# Mutating a minibinder against UPF0178 protein EKK64_01225

The target is UPF0178 protein EKK64_01225 from Pseudomonadota.

Target sequence: MKIYIDADACPKPVKEVIFNIARKATHEIVFVTNQFINLPALPNIRLLQVANTLDAADDEIVKLVENGDLVISNDIPLASQAIEKGAEVITTSGKLFTAQNIKQQLAVRDLMTHLRDNLQITSHSKPFSSQDKRNFANAIQKWLSKKQYEYSTLTQVKKFNDGHDI

Starting binder: SSEAEEYRLFAEVVEKVERLFEALAEQQIREQGLNEEERREAEREEEEEFDQIVEALARWFRKAASGGRAEEKLRRLLRFLDRFL

Here is the predicted structure of the unmutated complex.
């Protein structure tokens, strides 16, 4: 199980939350970006540099992601592709994208694209807030706790089967 | 058809967009286990986004209506929204 970070759009407070998780846990964390970023010297965190081209980081994440992985991204097309491979996605503001909700998320994105193309709507992004940081921290911690339980259950089933079935 | 049909179609678009945002909010609350404070904040944020979209839709509709092609554009948008509801 790995955590992939689309680092090019990742706010500093979100990186800080991820670094704290990396210090306390053994989850493998991969920052994917076309730029150099300073990462803590920890055994479970690494930088994966990609080409300086449009969508290079997104494409690399989709190639590498596997069932049960987590992706941190605000990019809904990336989220959809990762979910098709069995991953889940948390936005930098703490929203969880799943197979159950991604269809509606794509609809909202496509609706906004249609409106923007026809009306030149100015997209005023909200500033990243302390509430966003707390929501992100809570969402990723809840996700990690859920996966820790699922991993422990699976390991117990394997141990029982190996000890009893032959 | 008439101006009345265009307004009817526009109202239907707004209703479907509202249903879409309500479905998104409901799934987020259910799947993320939000506490009461987090739920209220999420609902407030969704309401703000919905209001902005409705305002944009209203501007789009007035522009399309003045050009005489609002019905066609509204029906295309309804078919698009129906794929996701």
């Amino acid at each position: 199980m790995k955590i992939y970070i689309d680092a090019d759009a990742c706010p500093k407070p979100v990186k800080e939350v991820i670094f704290n998780i990396a210090r306390k846990a053994t989850h493998e964390i991969v920052f994917v970006t076309n730029q150099f970023i300073n990462l803590p010297a920890l055994p479970n965190i690494r930088l994966l540099q990609v080409a300086n081209t449009l969508d290079a980081a997104d494409d690399e994440i989709v190639k590498l992601v596997e069932n049960g992985d987590l992706v941190i991204s605000n990019d809904i097309p990336l989220a959809s592709q990762a979910i098709e491979k069995g991953a889940e996605v948390i936005t930098t503001s703490g929203k969880l994208f799943t197979a159950q909700n991604i269809k509606q998320q794509l609809a909202v994105r496509d609706l906004m694209t249609h409106l923007r193309d026809n009306l030149q709507i100015t997209s005023h992004s909200k500033p990243f807030s302390s509430q966003d940081k707390r929501n992100f921290a809570n969402a990723i911690q809840k996700w990690l706790s859920k996966k820790q339980y699922e991993y422990s259950t699976l390991t117990q089933v394997k141990k029982f089967n190996d000890g009893h079935d032959i | 058809s008439s101006e009345a049909e265009e307004y009817r179609l526009f109202a239907e678009v707004v209703e479907k967009v509202e249903r879409l945002f309500e479905a998104l909010a409901e799934q987020q609350i259910r799947e993320q286990g939000l506490n009461e404070e987090e739920r209220r904040e999420a609902e407030r944020e969704e309401e703000e986004e919905f209001d902005q979209i409705v305002e944009a839709l209203a501007r789009w509709f007035r522009k399309a209506a003045s050009g005489g092609r609002a019905e066609e554009k509204l029906r295309r948008l309804l078919r698009f929204l129906d794929r996701f509801l």

All structures and binding outcomes here are computed predictions, with no experimental measurements behind them.

## Helix 2 and surrounding contacts

Q: Does G33S/W60V/R83W compromise binding relative to the template, meaning the best design so far?

A: Yes, binding is predicted to weaken. Binder W60, on helix 2, rests against target L115, N118 and L119, while loop residue G33 and helix 3 residue R83 only graze the target. Valine would cover less surface than tryptophan, but the design has no reliable pose and no single mutation can be blamed.

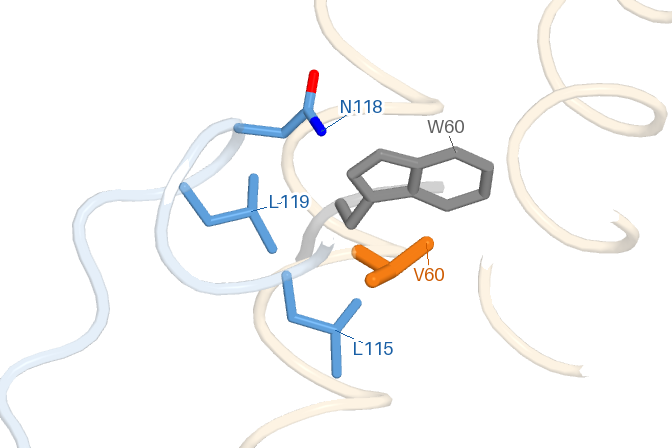
W60V overlaid on the earlier pose near target L115, N118 and L119, with the old side chain gray, the new one orange and target residues blue. Each close-up shows one of several predicted models, with close polar atoms joined by dashes; the discussion ignores those that don't recur across predictions.

Q: Suppose L24F is introduced. What happens to binding?

A: It probably weakens. Binder L24, on helix 1, lies against target Q104 and Q105. Phenylalanine is bulkier and stiffer, but without a dependable bound model the cause stays unclear.

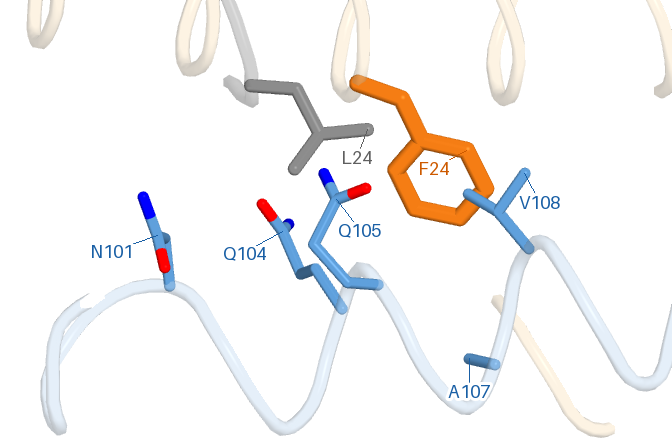
L24F beside target N101, Q104, Q105 and V108.

Q: Which binds more strongly, E45F/E49S/R83E or the template?

A: The template, by prediction. On binder helix 2, E45 sits near the like-charged target D132, and E49 forms a salt bridge with target K95. Losing that bridge may outweigh any relief from repulsion, though the three mutations are confounded and the pose is uncertain.

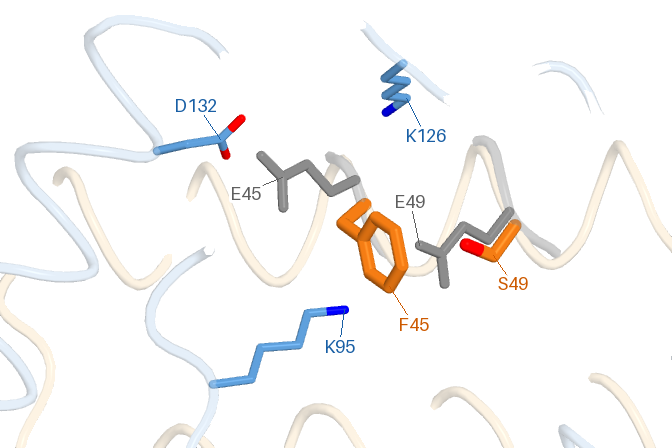
E45F/E49S overlaid on the earlier pose near target K95, K126 and D132.

Q: Does L57M affect how the binder holds the target?

A: It seems to: predicted binding weakens. Binder L57, on helix 2, meets target L115. Flexible methionine may fill this spot less snugly than branched leucine, although no trustworthy pose confirms it.

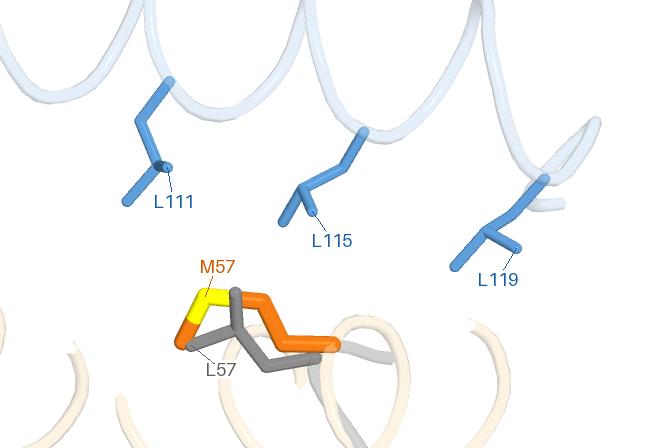
L57M overlaid on the earlier pose near target L111, L115 and L119.

Q: Does W60Y undermine what the template already does well?

A: No, it is predicted to improve on it, and becomes the template. Tyrosine keeps contact with target L115 and N118, and adds packing and a hydrogen bond with H114. Binder R59 takes over the contact with target L119, and binder K63 bonds to the N118 backbone, while binder E31 loses its bond to target T98. An aromatic ring with a polar tip appears to suit this partly polar patch.

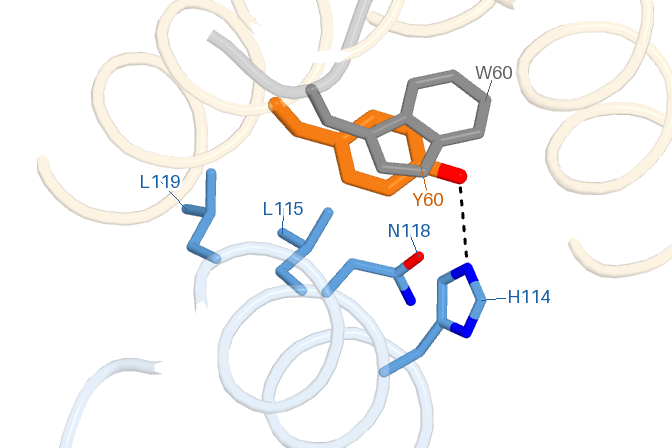
W60Y with target H114, L115, N118 and L119.

## Position 24 and the length of helix 2

Q: With Y60 in place, is L24F affinity-enhancing, affinity-reducing or neutral?

A: Strongly affinity-reducing, in the prediction. Leucine still sits against target Q104 and Q105, and the phenylalanine design again finds no convincing pose. This template does not seem to accommodate the ring either.

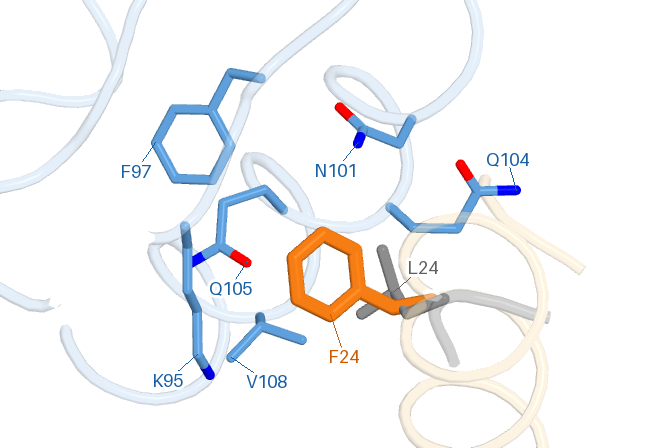
L24F among target K95, F97, N101, Q104 and Q105.

Q: Does E49Y compromise binding?

A: Yes, the model expects weaker binding and cannot place the binder reliably. Neutral tyrosine cannot replace the salt bridge from binder E49 to target K95, suggesting that the charge matters.

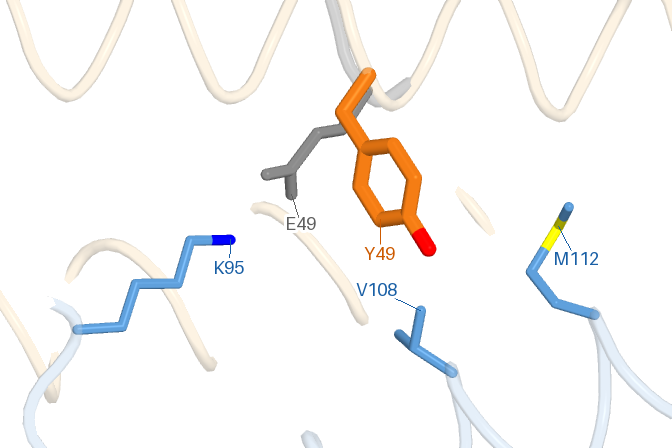
E49Y overlaid on the earlier pose near target K95, V108 and M112.

Q: What would E38I/E49D/Y60L do to binding?

A: It would probably weaken greatly. All three sit on binder helix 2. Isoleucine removes the charge that pairs with target K142, aspartate shortens the reach toward target K95, and leucine cannot hydrogen-bond to target H114. Any of these could contribute, and no credible pose separates them.

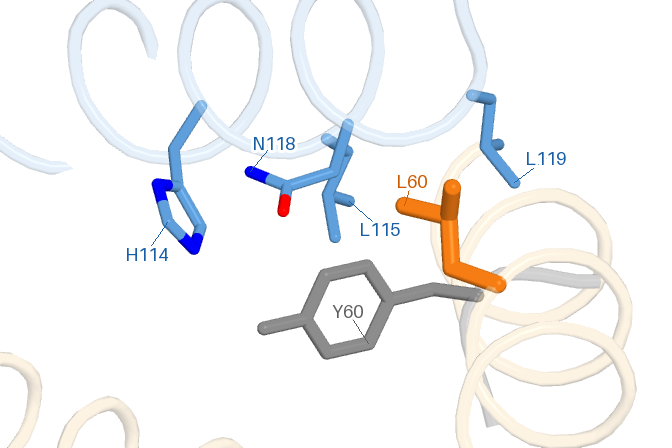
Y60L overlaid on the earlier pose near target H114, L115, N118 and L119.

Q: How does L57Y compare with the template?

A: The template is predicted to bind far more strongly. Tyrosine brings bulk and a hydroxyl to the nonpolar contact with target L115, and the pose becomes unreliable. Since methionine also fares worse, leucine's particular shape probably matters.

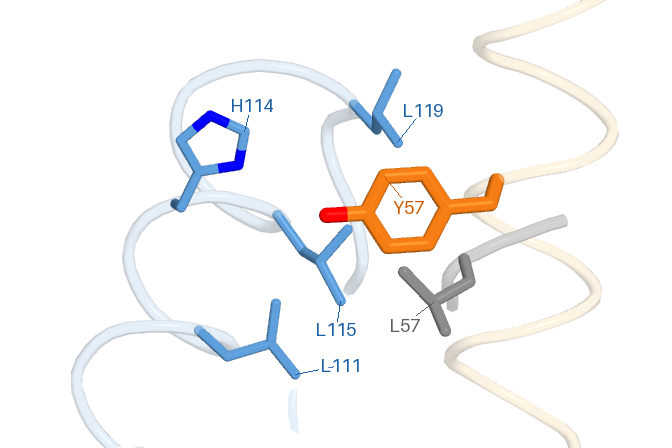
L57Y near target L111, H114, L115 and L119.

## Helix 1 and its partners on helix 2

Q: Does Q32L affect binding?

A: It seems to: predicted binding improves greatly, and this design becomes the template. Binder Q32, on helix 1, hydrogen-bonds to the backbone of target G94 and L96. Leucine gives up those bonds, stays against L96 and reaches target A139, K142 and W143, a largely nonpolar patch that plausibly prefers it.

Binder Q28 now bonds to both G94 and L96, which may offset the loss. Meanwhile binder Q27 loses its bond to target Q100, and binder E31 approaches the like-charged target E88.

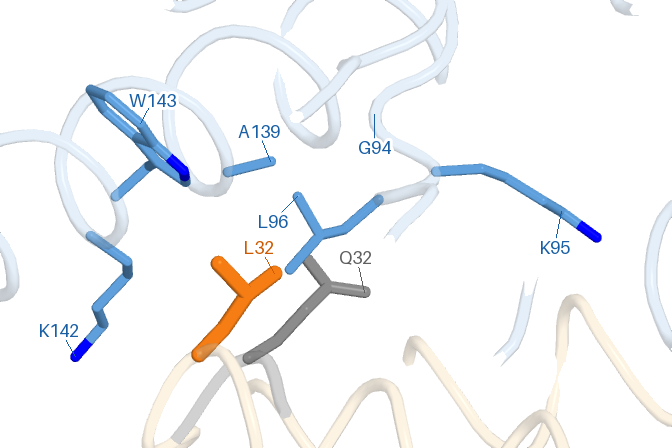
Q32L with target G94, L96, A139, K142 and W143.

Q: Does L24F/E45R/A56L undermine the template's strengths?

A: No, it is predicted to build on them, and all three mutations carry forward. Binder F24 leaves target Q104, keeps Q105 and gains K95, F97 and N101. Binder R45 trades glutamate's hydrogen bond with target N135 for one to the S93 backbone and lies along K95, while binder E41 picks up N135. Binder L56 extends alanine's contact with target L115 to M112 and R116.

Broader packing may explain the gain, but no mutation earns the credit alone. L24F by itself fared worse in earlier templates, so its effect may depend on L32 or the accompanying mutations.

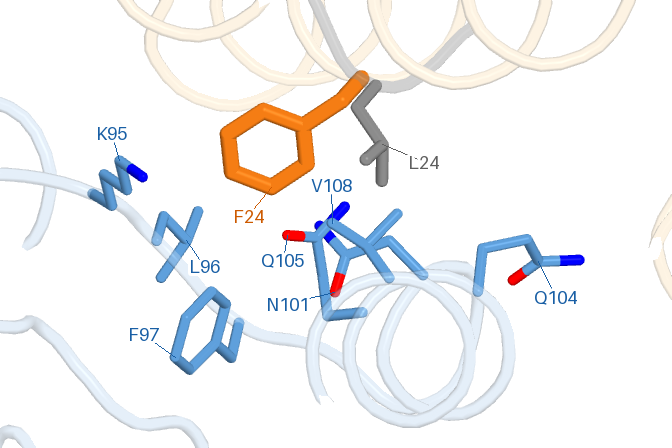
L24F with target K95, F97, N101, Q104 and Q105.

Q: Is R59G affinity-enhancing, affinity-reducing or neutral?

A: Neutral, by prediction, so the template stays. Binder R59, on helix 2, lies over target L119 and I121, whereas glycine only brushes L119. These contacts appear dispensable.

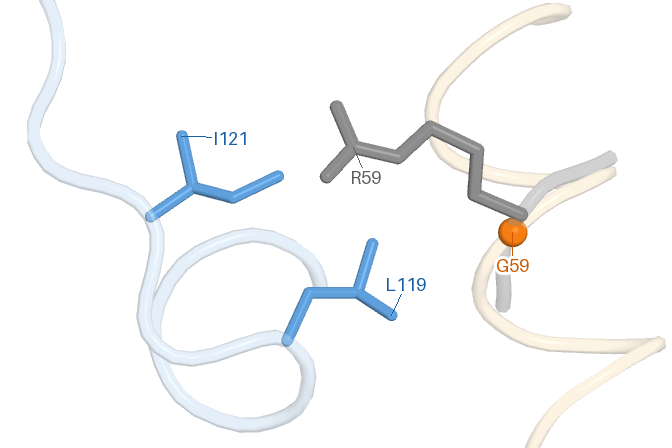
R59G beside target L119 and I121.

Q: Does Q28R compromise binding?

A: Yes, severely, according to the model. Binder Q28, on helix 1, touches target L96 and hydrogen-bonds to its backbone, while arginine holds no lasting contact. Binder F24 also leaves target K95, F97 and N101 for Q104. The glutamine probably helps align helix 1 with the target strand.

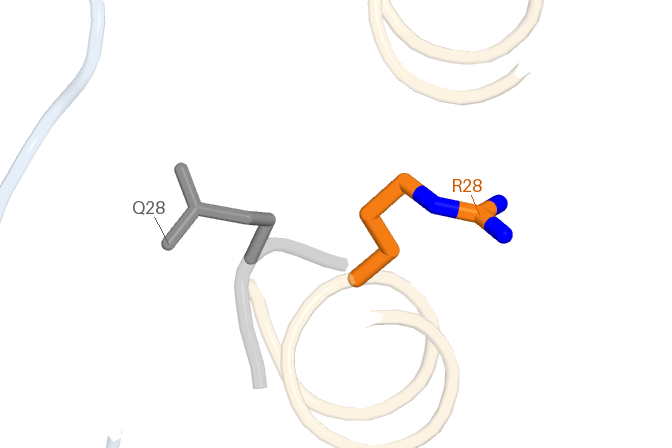
Q28R with the old binder overlaid on the new pose, where no target residue is close enough to draw.

## Position 56 and the contacts of helices 1 and 3

Q: Suppose L56P is introduced. How does binding respond?

A: It probably weakens. Binder L56 covers target M112, L115 and R116, but proline only skims L115 and L119. Nearby, binder I53 loses target L111 and binder R59 loses target I121. Proline lacks a backbone NH and may distort helix 2, so the cost could go beyond the missing side chain.

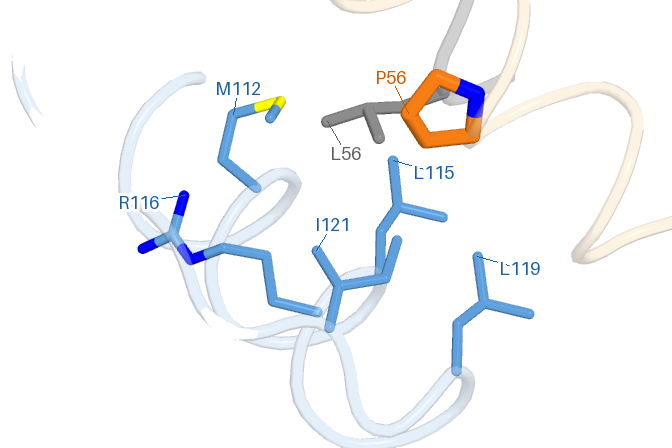
L56P near target M112, L115, R116 and L119.

Q: Which is the stronger binder, F24M/E31A/F84Q or the template?

A: The template, by a wide predicted margin. The design removes the binder's F24 ring from target K95, F97, N101 and Q105, the E31 salt bridge to target K146, and the F84 ring from target K103 and A107. None of the replacements keeps a stable contact. Ending the repulsion from target E88 evidently does not compensate, though individual effects cannot be separated.

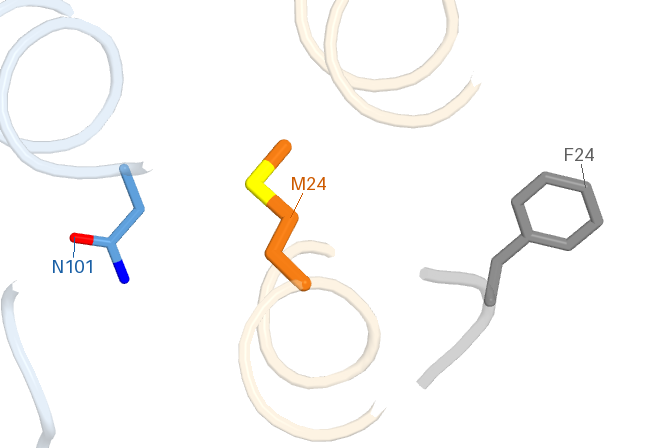
F24M near target N101, with the old binder overlaid on the new pose.

Q: Does F80I affect binding?

A: It doesn't appear to in the prediction, and the template stays. On binder helix 3, phenylalanine touches target A107, while isoleucine meets D110, L111 and H114. Gains and losses elsewhere may cancel: binder L56, for example, gains target L119 but loses L115.

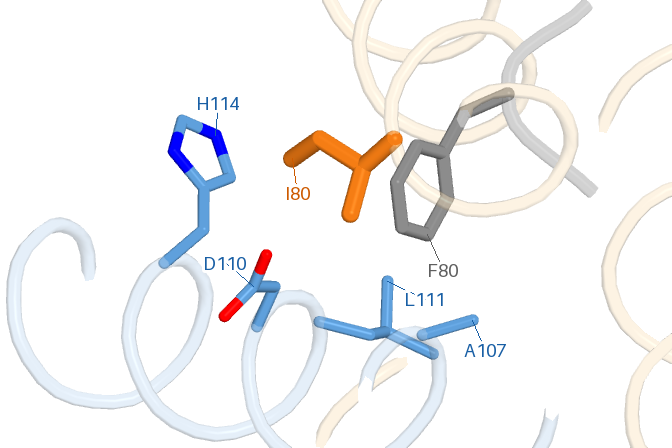
F80I with target A107, D110, L111 and H114.

## What the target wants from a binder

The best design carries L24F/Q32L/E45R/A56L/W60Y. It has a confidently modelled interface and is predicted to bind far better than the start.

Final binder: SSEAEEYRLFAEVVEKVERLFEAFAEQQIRELGLNEEERREAERREEEEFDQIVELLARYFRKAASGGRAEEKLRRLLRFLDRFL

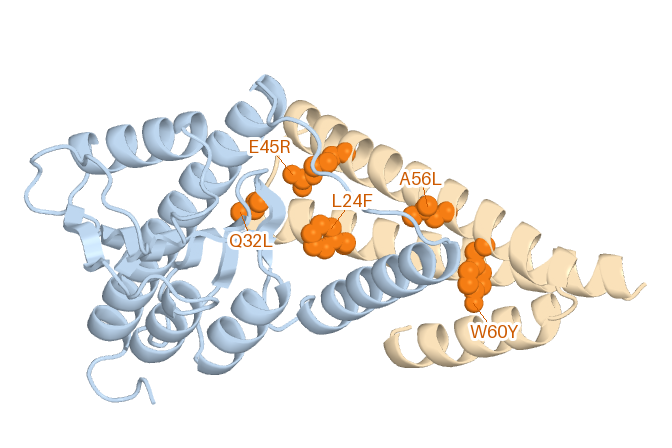
The final complex, with the target pale blue, the binder pale orange and side chains that differ from the start as orange spheres.

The predictions favor nonpolar packing supported by well-placed hydrogen bonds. On binder helix 1, they favor leucine at 32 against target L96, A139 and W143, and glutamine at 28 to bond with the L96 backbone. On helix 2, they favor leucine at 57 against target L115, tyrosine at 60 beside target H114, and glutamate at 49 opposite target K95. Binder F24, R45 and L56 are supported as a set.

Binder positions 59 and 80 each tolerate the one substitution tried. The predictions argue against arginine at 28, proline at 56, methionine or tyrosine at 57, tyrosine at 49, and replacing F24, E31 and F84 together. They also caution against adding F24 alone to a binder that still has Q32, E45 and A56.